The target is a hemerythrin domain-containing protein from Comamonadaceae.

Target sequence: MSDVVPPSHPSSTVNGITRTHGDIIAHLFDLAGLSTSAPLDAAARALAERAIDFFDRTMLAHHGAEEQHLFPAVLALAIDGAEREYVQALVSQLTEEHRKIEALWTELAQRLRLLIQGGTSPATDERIQRLVLDYGDHATREESELLPLCHAILQRAPESKQTQALLAMHREASD

Starting minibinder sequence: MKITERLRKLAKFLRKFGKKKADLGDDPFEAYRSQMKLFNKLKKYVYEDDDAFDEAIEKYRRRF

Every gain, loss or tie described here is a computational estimate, as is every structure, and none has been measured.

## Mutant 1: F29L

The binder's Phe29, in helix 2, rests against the target's Asn15, Thr18 and Arg19. What happens when leucine takes the place of its ring?

Prediction: F29L is expected to help greatly, and this mutant becomes the incumbent, the design to beat. Leu29 keeps the same neighbours, while the binder's Tyr32 gains a hydrogen bond to the target's Glu143. A smaller hydrophobic side chain may let this end of the helix settle more comfortably.

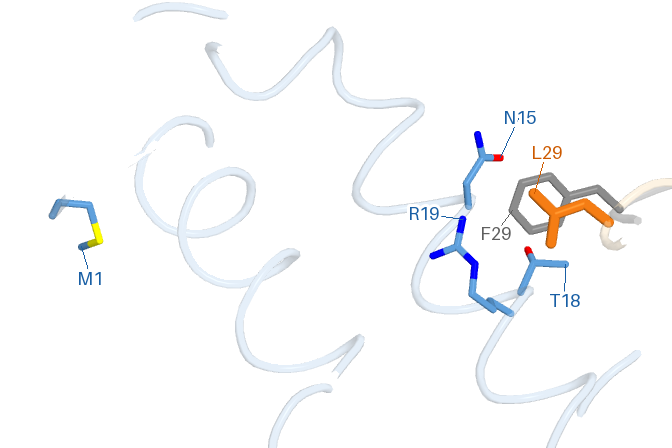
F29L beside the target's Asn15, Thr18 and Arg19, with the old side chain gray, the new one orange and target residues blue. The close-ups each come from a single predicted structure, whose polar contacts are dashed; a bond that most other predictions lack is treated as absent in the text.

## Mutant 2: I3P

At the start of helix 1, the binder's Ile3 only grazes the target's Gln129. How does proline fare there?

Prediction: I3P comes out ahead and is carried forward. Pro3 is just as peripheral, but the target's Gln129 now forms hydrogen bonds with the binder's Thr4 backbone and Tyr47. Proline often suits the first turn of a helix and may steady the neighbouring backbone.

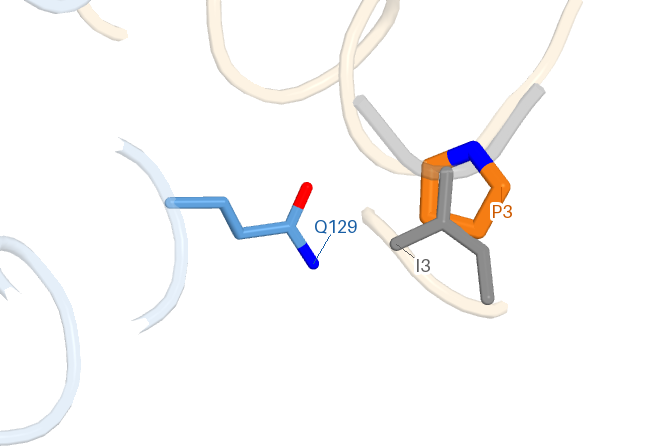
I3P near the target's Gln129.

## Mutant 3: R15K/Y32L

The binder's Arg15 touches the target's Phe29 and forms a salt bridge with Asp30. The binder's Tyr32 lies against the target's Thr18, His21, Gly22 and Ile25 and hydrogen-bonds to Glu143. What do lysine and leucine do in their places?

Prediction: The pair comes out far behind, so the incumbent stays. Lys15 preserves the salt bridge, but Leu32 reaches only the target's Gly22. Losing the broad ring and its hydroxyl is the likelier cause, although this mutant alone cannot separate the replacements.

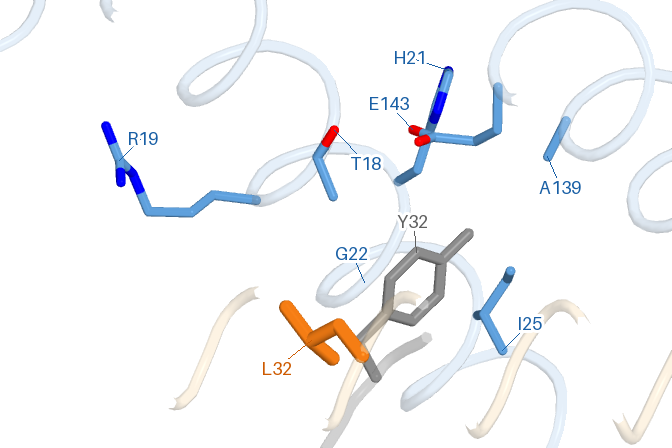
Y32L among the target's Thr18, His21, Gly22, Ile25 and Glu143.

## Mutant 4: F39I/Y47T

In helix 2, the binder's Phe39 contacts the target's Phe29, Val132 and Leu133, while the binder's Tyr47 touches Leu133 and hydrogen-bonds to Gln129. What follows from making both smaller?

Prediction: This is expected to hurt badly, and neither replacement is kept. Ile39 retains only the target's Phe29, and Thr47 has no lasting contact. Less coverage of the hydrophobic patch probably matters, as may the modest helix propensity of beta-branched residues.

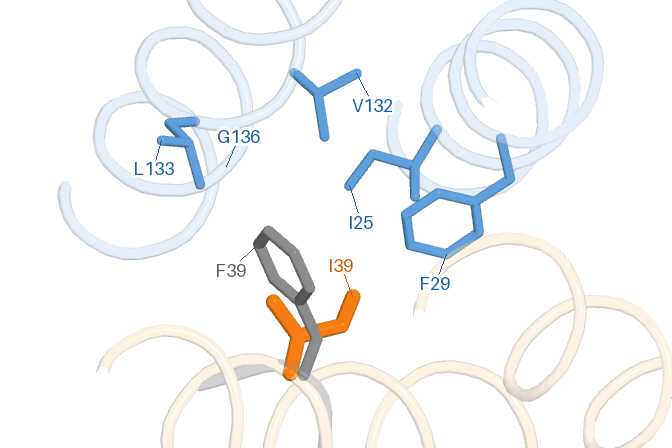
F39I facing the target's Phe29, Val132 and Leu133.

## Mutant 5: R8A

From helix 1, the binder's Arg8 runs along the target's Ala32 through Ser35, hydrogen-bonds to the Leu34 backbone and forms a salt bridge with Asp125. What does trimming it to alanine do?

Prediction: R8A comes out about level, leaving the incumbent in place. Ala8 merely brushes the target's Ala32 and Gly33, but the binder's Thr4 picks up a hydrogen bond to Asp125. That may compensate, and exposed polar contacts are often worth less than they appear because water competes for them.

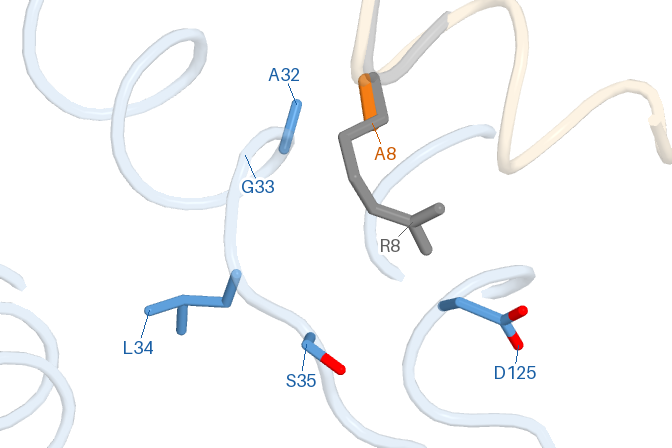
R8A beside the target's Ala32, Gly33, Leu34, Ser35 and Asp125.

## Mutant 6: L29S/N40Y

The binder's Leu29 sits against the target's Asn15, Thr18 and Arg19, and the binder's Asn40 hydrogen-bonds to Thr140. How does the design respond to serine at the first position and tyrosine at the second?

Prediction: It falls far behind and is dropped. The binder cannot be placed reliably, so no new contacts can be described. Serine may remove useful hydrophobic surface, tyrosine may crowd the interface, or both.

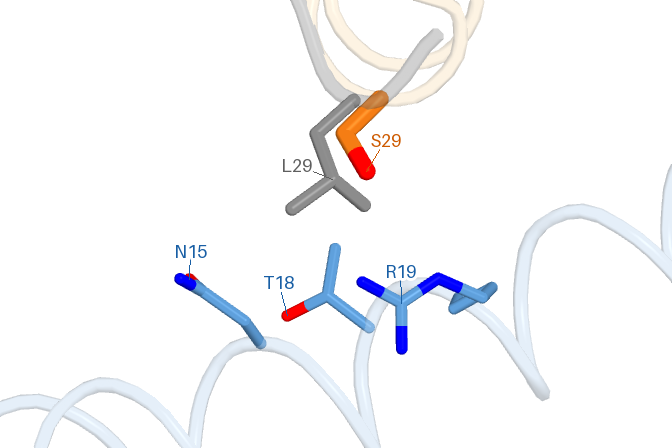
L29S near the target's Asn15, Thr18 and Arg19, with the mutant laid onto the earlier design's pose.

## Mutant 7: R15K

The binder's Arg15 contacts the target's Phe29 and pairs with Asp30. What does lysine do here as the only replacement?

Prediction: R15K is expected to make little difference, and the incumbent stands. Lys15 keeps both partners and the salt bridge, so either long, positive side chain seems to serve. This also points to Y32L as the main source of the loss in mutant 3.

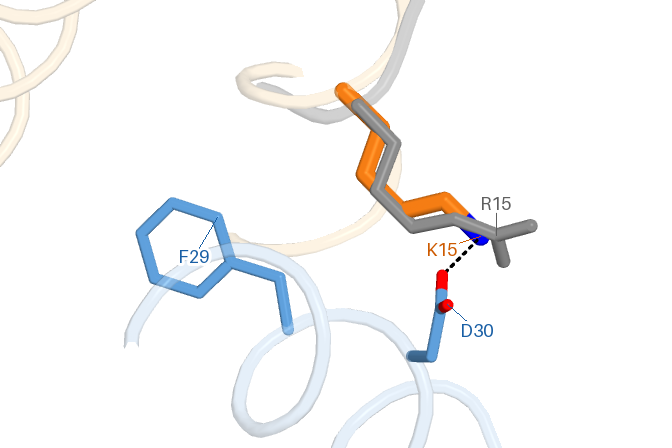
R15K beside the target's Phe29 and Asp30.

## Mutant 8: R8A/G18K

The binder's Arg8 engages the target's Ala32 through Ser35 and Asp125, whereas the binder's Gly18, in helix 1, has no consistent contact. What happens when alanine at 8 is combined with lysine at 18?

Prediction: The pair is expected to help, and both replacements enter the incumbent. Ala8 skims the target's Ala32 and Gly33, and Lys18 lightly touches Gly22 and Ala26. The target's Asp125 gains a salt bridge with the binder's Lys2 and a hydrogen bond with Thr4, while the binder's Arg15 hydrogen-bonds to the target's Phe29 backbone.

Since R8A alone was neutral, the gain appears to come from G18K, by itself or in combination. Lysine favors a helix much more than glycine does, which may matter more than its faint contacts.

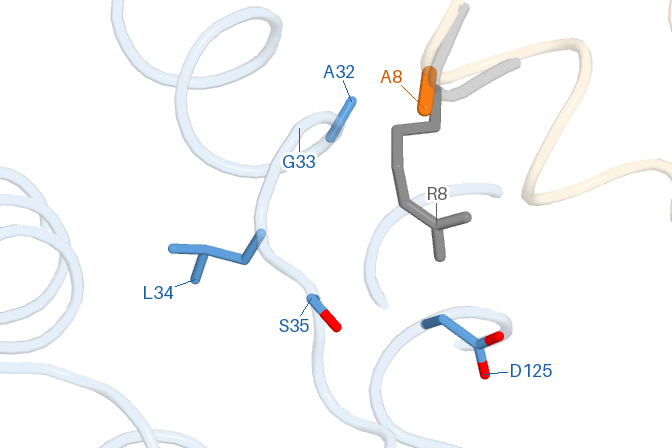
R8A near the target's Ala32, Gly33, Leu34, Ser35 and Asp125.

## Mutant 9: L14I

The binder's Leu14, in helix 1, leans on the target's Phe29. How does its isomer isoleucine compare?

Prediction: L14I comes out behind and is not adopted. Ile14 still meets the ring, but the binder's Arg15 loses its hydrogen bond to the target's backbone, and the binder's Phe39 loses touch with the target's Val132. Branching closer to the backbone may disturb the fit of the surrounding side chains.

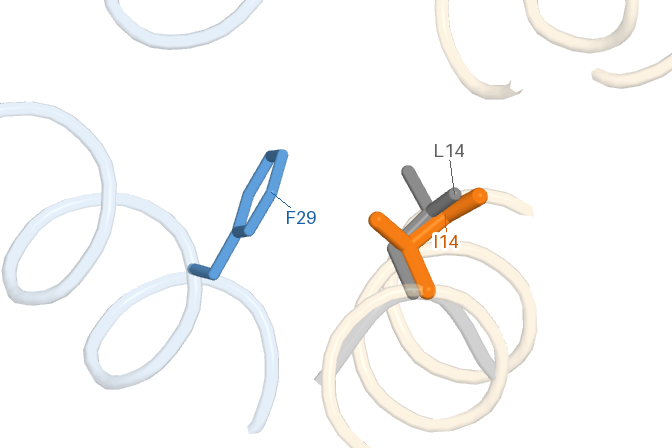
L14I against the target's Phe29.

## Mutant 10: Q35Y

The binder's Gln35 approaches the target's Phe29 from helix 2. What is the effect of an aromatic residue here?

Prediction: Q35Y is expected to hurt severely, so glutamine stays. Tyr35 touches the same target residue, and the contacts do not explain the loss. The rigid ring may be too bulky for the space.

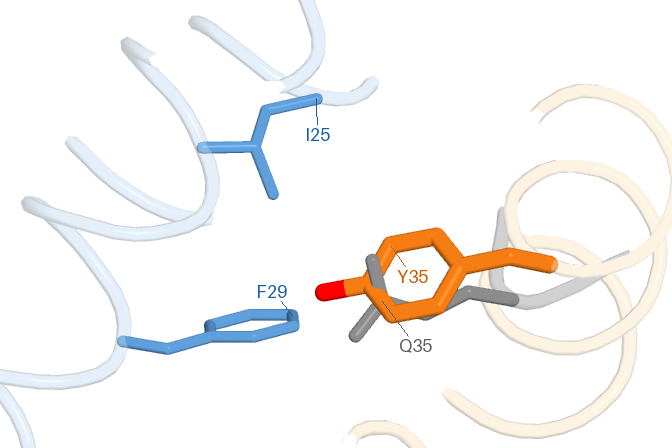
Q35Y near the target's Ile25 and Phe29.

## Mutant 11: M36K

In the middle of helix 2, the binder's Met36 lies over the target's Ile25 and Gly136. What does lysine, similar in length but charged, do there?

Prediction: M36K trails the incumbent by a wide margin and is discarded. The binder shifts on the target, and Lys36 forms a salt bridge with the target's Asp125, while the binder's Lys2 loses its own. Burying a charge against the original nonpolar surface is probably costly enough to favor a different placement.

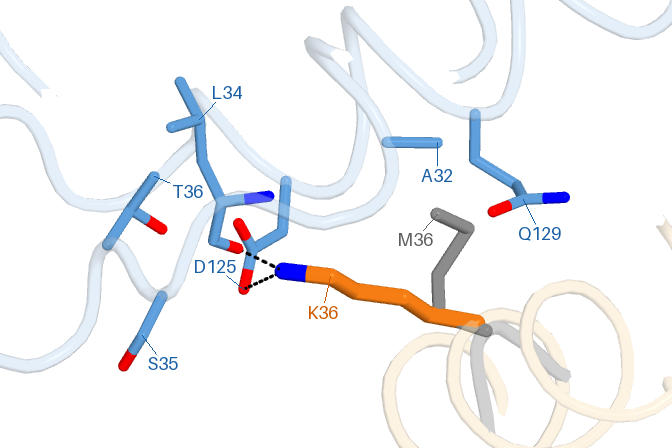
M36K near the target's Asp125 and Gln129, with the old binder laid onto the new pose.

## Mutant 12: L7V/A8P

In helix 1, the binder's Leu7 contacts the target's Ala32, Gln129 and Val132, and the binder's Ala8 skims Ala32 and Gly33. How do valine and proline fare here?

Prediction: Together they are expected to hurt, and the incumbent is unchanged. Val7 trades the target's Ala32 for Leu133, and Pro8 meets Gln129. The binder's Lys2 and Thr4 both let go of the target's Asp125. Unlike position 3, position 8 lies beyond the first turn, where proline can distort a helix, though the shorter valine may also contribute.

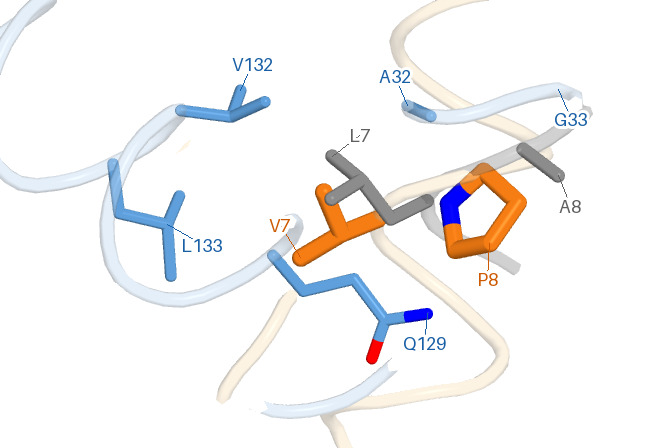
L7V/A8P near the target's Ala32, Gly33, Gln129, Val132 and Leu133.

## Mutant 13: Y32E

The binder's Tyr32 spans the target's Thr18, His21, Gly22 and Ile25 and hydrogen-bonds to Glu143. What happens with glutamate in its place?

Prediction: Y32E comes out far behind, with no dependable placement of the binder, and tyrosine is retained. Glutamate lacks the flat ring and would bring negative charge near the target's Glu143. Taken with the leucine result, this suggests a need for tyrosine's shape and reach.

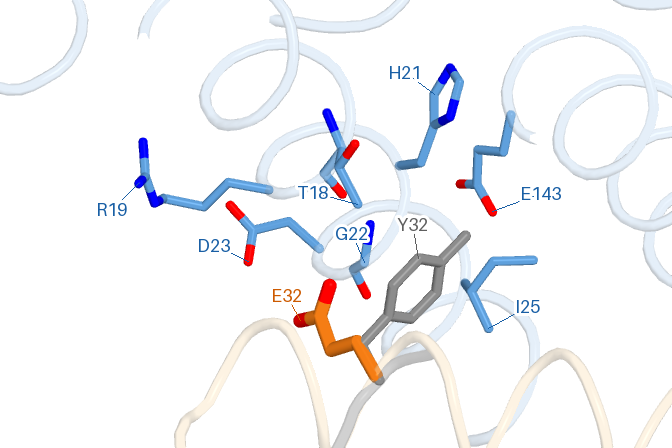
Y32E near the target's His21, Gly22, Ile25 and Glu143, with the mutant laid onto the earlier design's pose.

## Mutant 14: R15N/Q35N

The binder's Arg15 and Gln35 both touch the target's Phe29, and Arg15 also bonds to that residue's backbone and to Asp30. What does asparagine at both positions do?

Prediction: This mutant comes out behind and is set aside. Both asparagines make only glancing contact with the target's Phe29, and the salt bridge to Asp30 disappears. Shorter reach and lost charge are plausible causes, but neither replacement can be blamed alone.

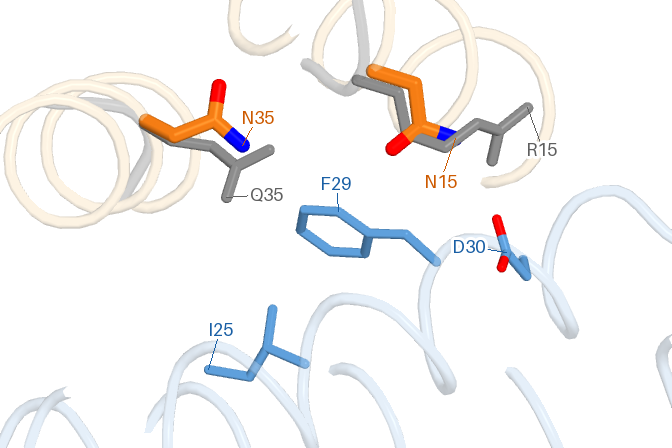
R15N/Q35N around the target's Phe29 and Asp30.

## Mutant 15: K2E/N40H

The binder's Lys2, just before helix 1, forms a salt bridge with the target's Asp125, and the binder's Asn40 hydrogen-bonds to Thr140. What comes of reversing the charge at 2 and placing histidine at 40?

Prediction: The result is roughly a tie, so the incumbent remains. Glu2 has no stable partner, while His40 keeps the hydrogen bond and rests against the target's Thr140. The salt bridge may be dispensable, unless histidine offsets its loss.

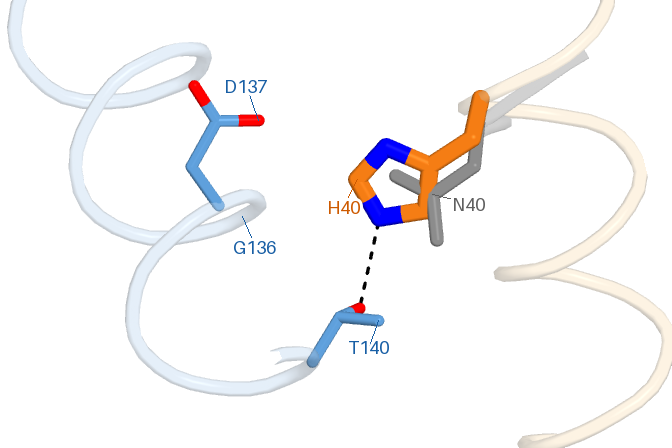
N40H near the target's Gly136, Asp137 and Thr140.

## Mutant 16: L7E

The binder's Leu7 nestles among the target's Ala32, Gln129 and Val132. How does glutamate fare in that spot?

Prediction: L7E is expected to hurt greatly and is not kept. No trustworthy arrangement of the complex emerges. A carboxylate would probably have to shed water among largely nonpolar neighbours, with little to repay the cost.

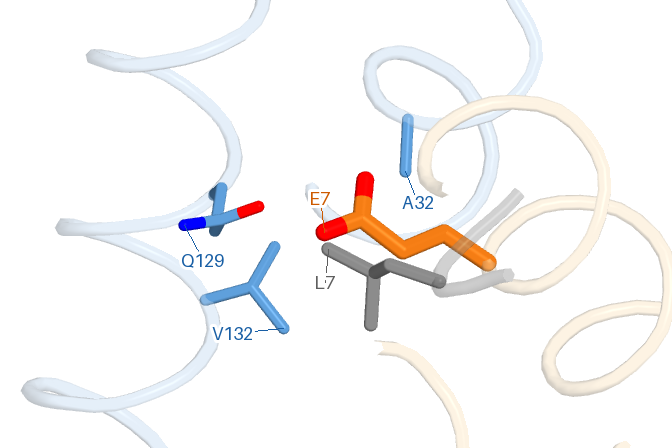
L7E near the target's Ala32, Gln129 and Val132, the site of the replaced leucine.

## Mutant 17: Y47D

Toward the end of helix 2, the binder's Tyr47 touches the target's Leu133 and hydrogen-bonds to Gln129. What does a short, acidic aspartate do here?

Prediction: Y47D is expected to leave things much as they are, and the incumbent holds. Asp47 just grazes the target's Gln129, so the tyrosine's contacts seem optional. That makes F39I the stronger suspect in mutant 4, although threonine at 47 was never tried alone.

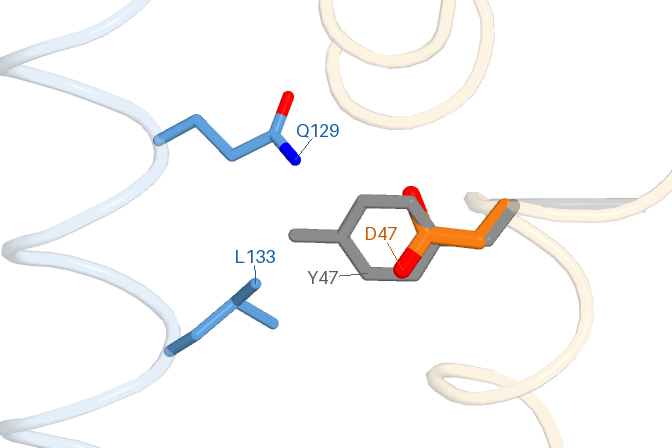
Y47D near the target's Gln129 and Leu133.

## Mutant 18: L29I

The binder's Leu29 contacts the target's Asn15, Thr18 and Arg19. How does isoleucine compare at this position?

Prediction: The two come out about even, and leucine stays. Ile29 keeps the target's Asn15 and Arg19 but loses Thr18. Branching seems to matter less here than at the binder's position 14, perhaps because the edge of the interface leaves more room.

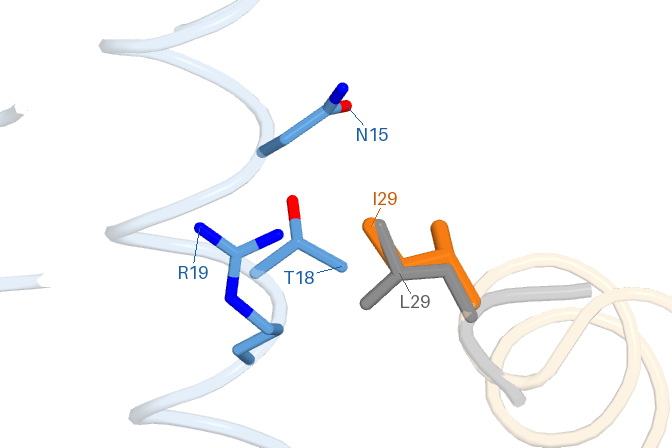
L29I beside the target's Asn15, Thr18 and Arg19.

## Mutant 19: K43R

The binder's Lys43, in helix 2, lies along the target's Leu133 and forms a salt bridge with Asp137. What changes with arginine?

Prediction: K43R draws level with the incumbent without displacing it. Arg43 keeps both interactions and adds a hydrogen bond to the target's Leu133 backbone. Either positive side chain appears adequate, and the extra bond brings no clear benefit.

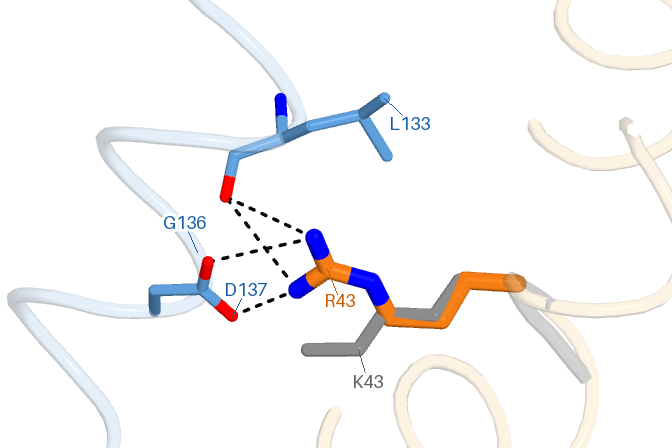
K43R near the target's Leu133, Gly136 and Asp137.

## What the predictions favor

The best design is mutant 8, which carries I3P/R8A/G18K/F29L. It comes out far ahead of the starting binder, with a confidently predicted interface.

Final sequence: MKPTERLAKLAKFLRKFKKKKADLGDDPLEAYRSQMKLFNKLKKYVYEDDDAFDEAIEKYRRRF

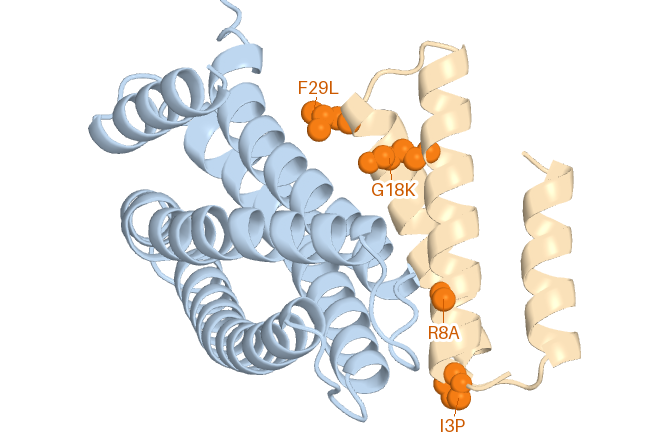
The final complex, with the target pale blue, the binder pale orange and the side chains that differ from the start as orange spheres.

The predictions favor close hydrophobic coverage of the target's Ile25, Phe29, Val132 and Leu133. On the binder, that means leucine at 7 and 14, methionine at 36 and probably phenylalanine at 39, with glutamine preferred to tyrosine at 35. Tyrosine at 32 covers the surface around the target's Gly22 and reaches Glu143. Binder position 29 does best with a medium aliphatic side chain, either leucine or isoleucine.

Around this core, lysine or arginine suits binder positions 15 and 43, opposite the target's Asp30 and Asp137, and position 40 appears to accept asparagine or histidine as a partner for Thr140. The binder's Arg8, Tyr47 and perhaps Lys2 can give up their polar contacts at little predicted cost. Residues that hardly meet the target also count, with proline at 3 and lysine at 18 favored, possibly for their effect on helix 1.

The changes to avoid in the binder are charge at 7, 32 or 36, loss of the ring at 32 and probably 39, added bulk at 35, beta-branching at 14 and probably proline inside helix 1.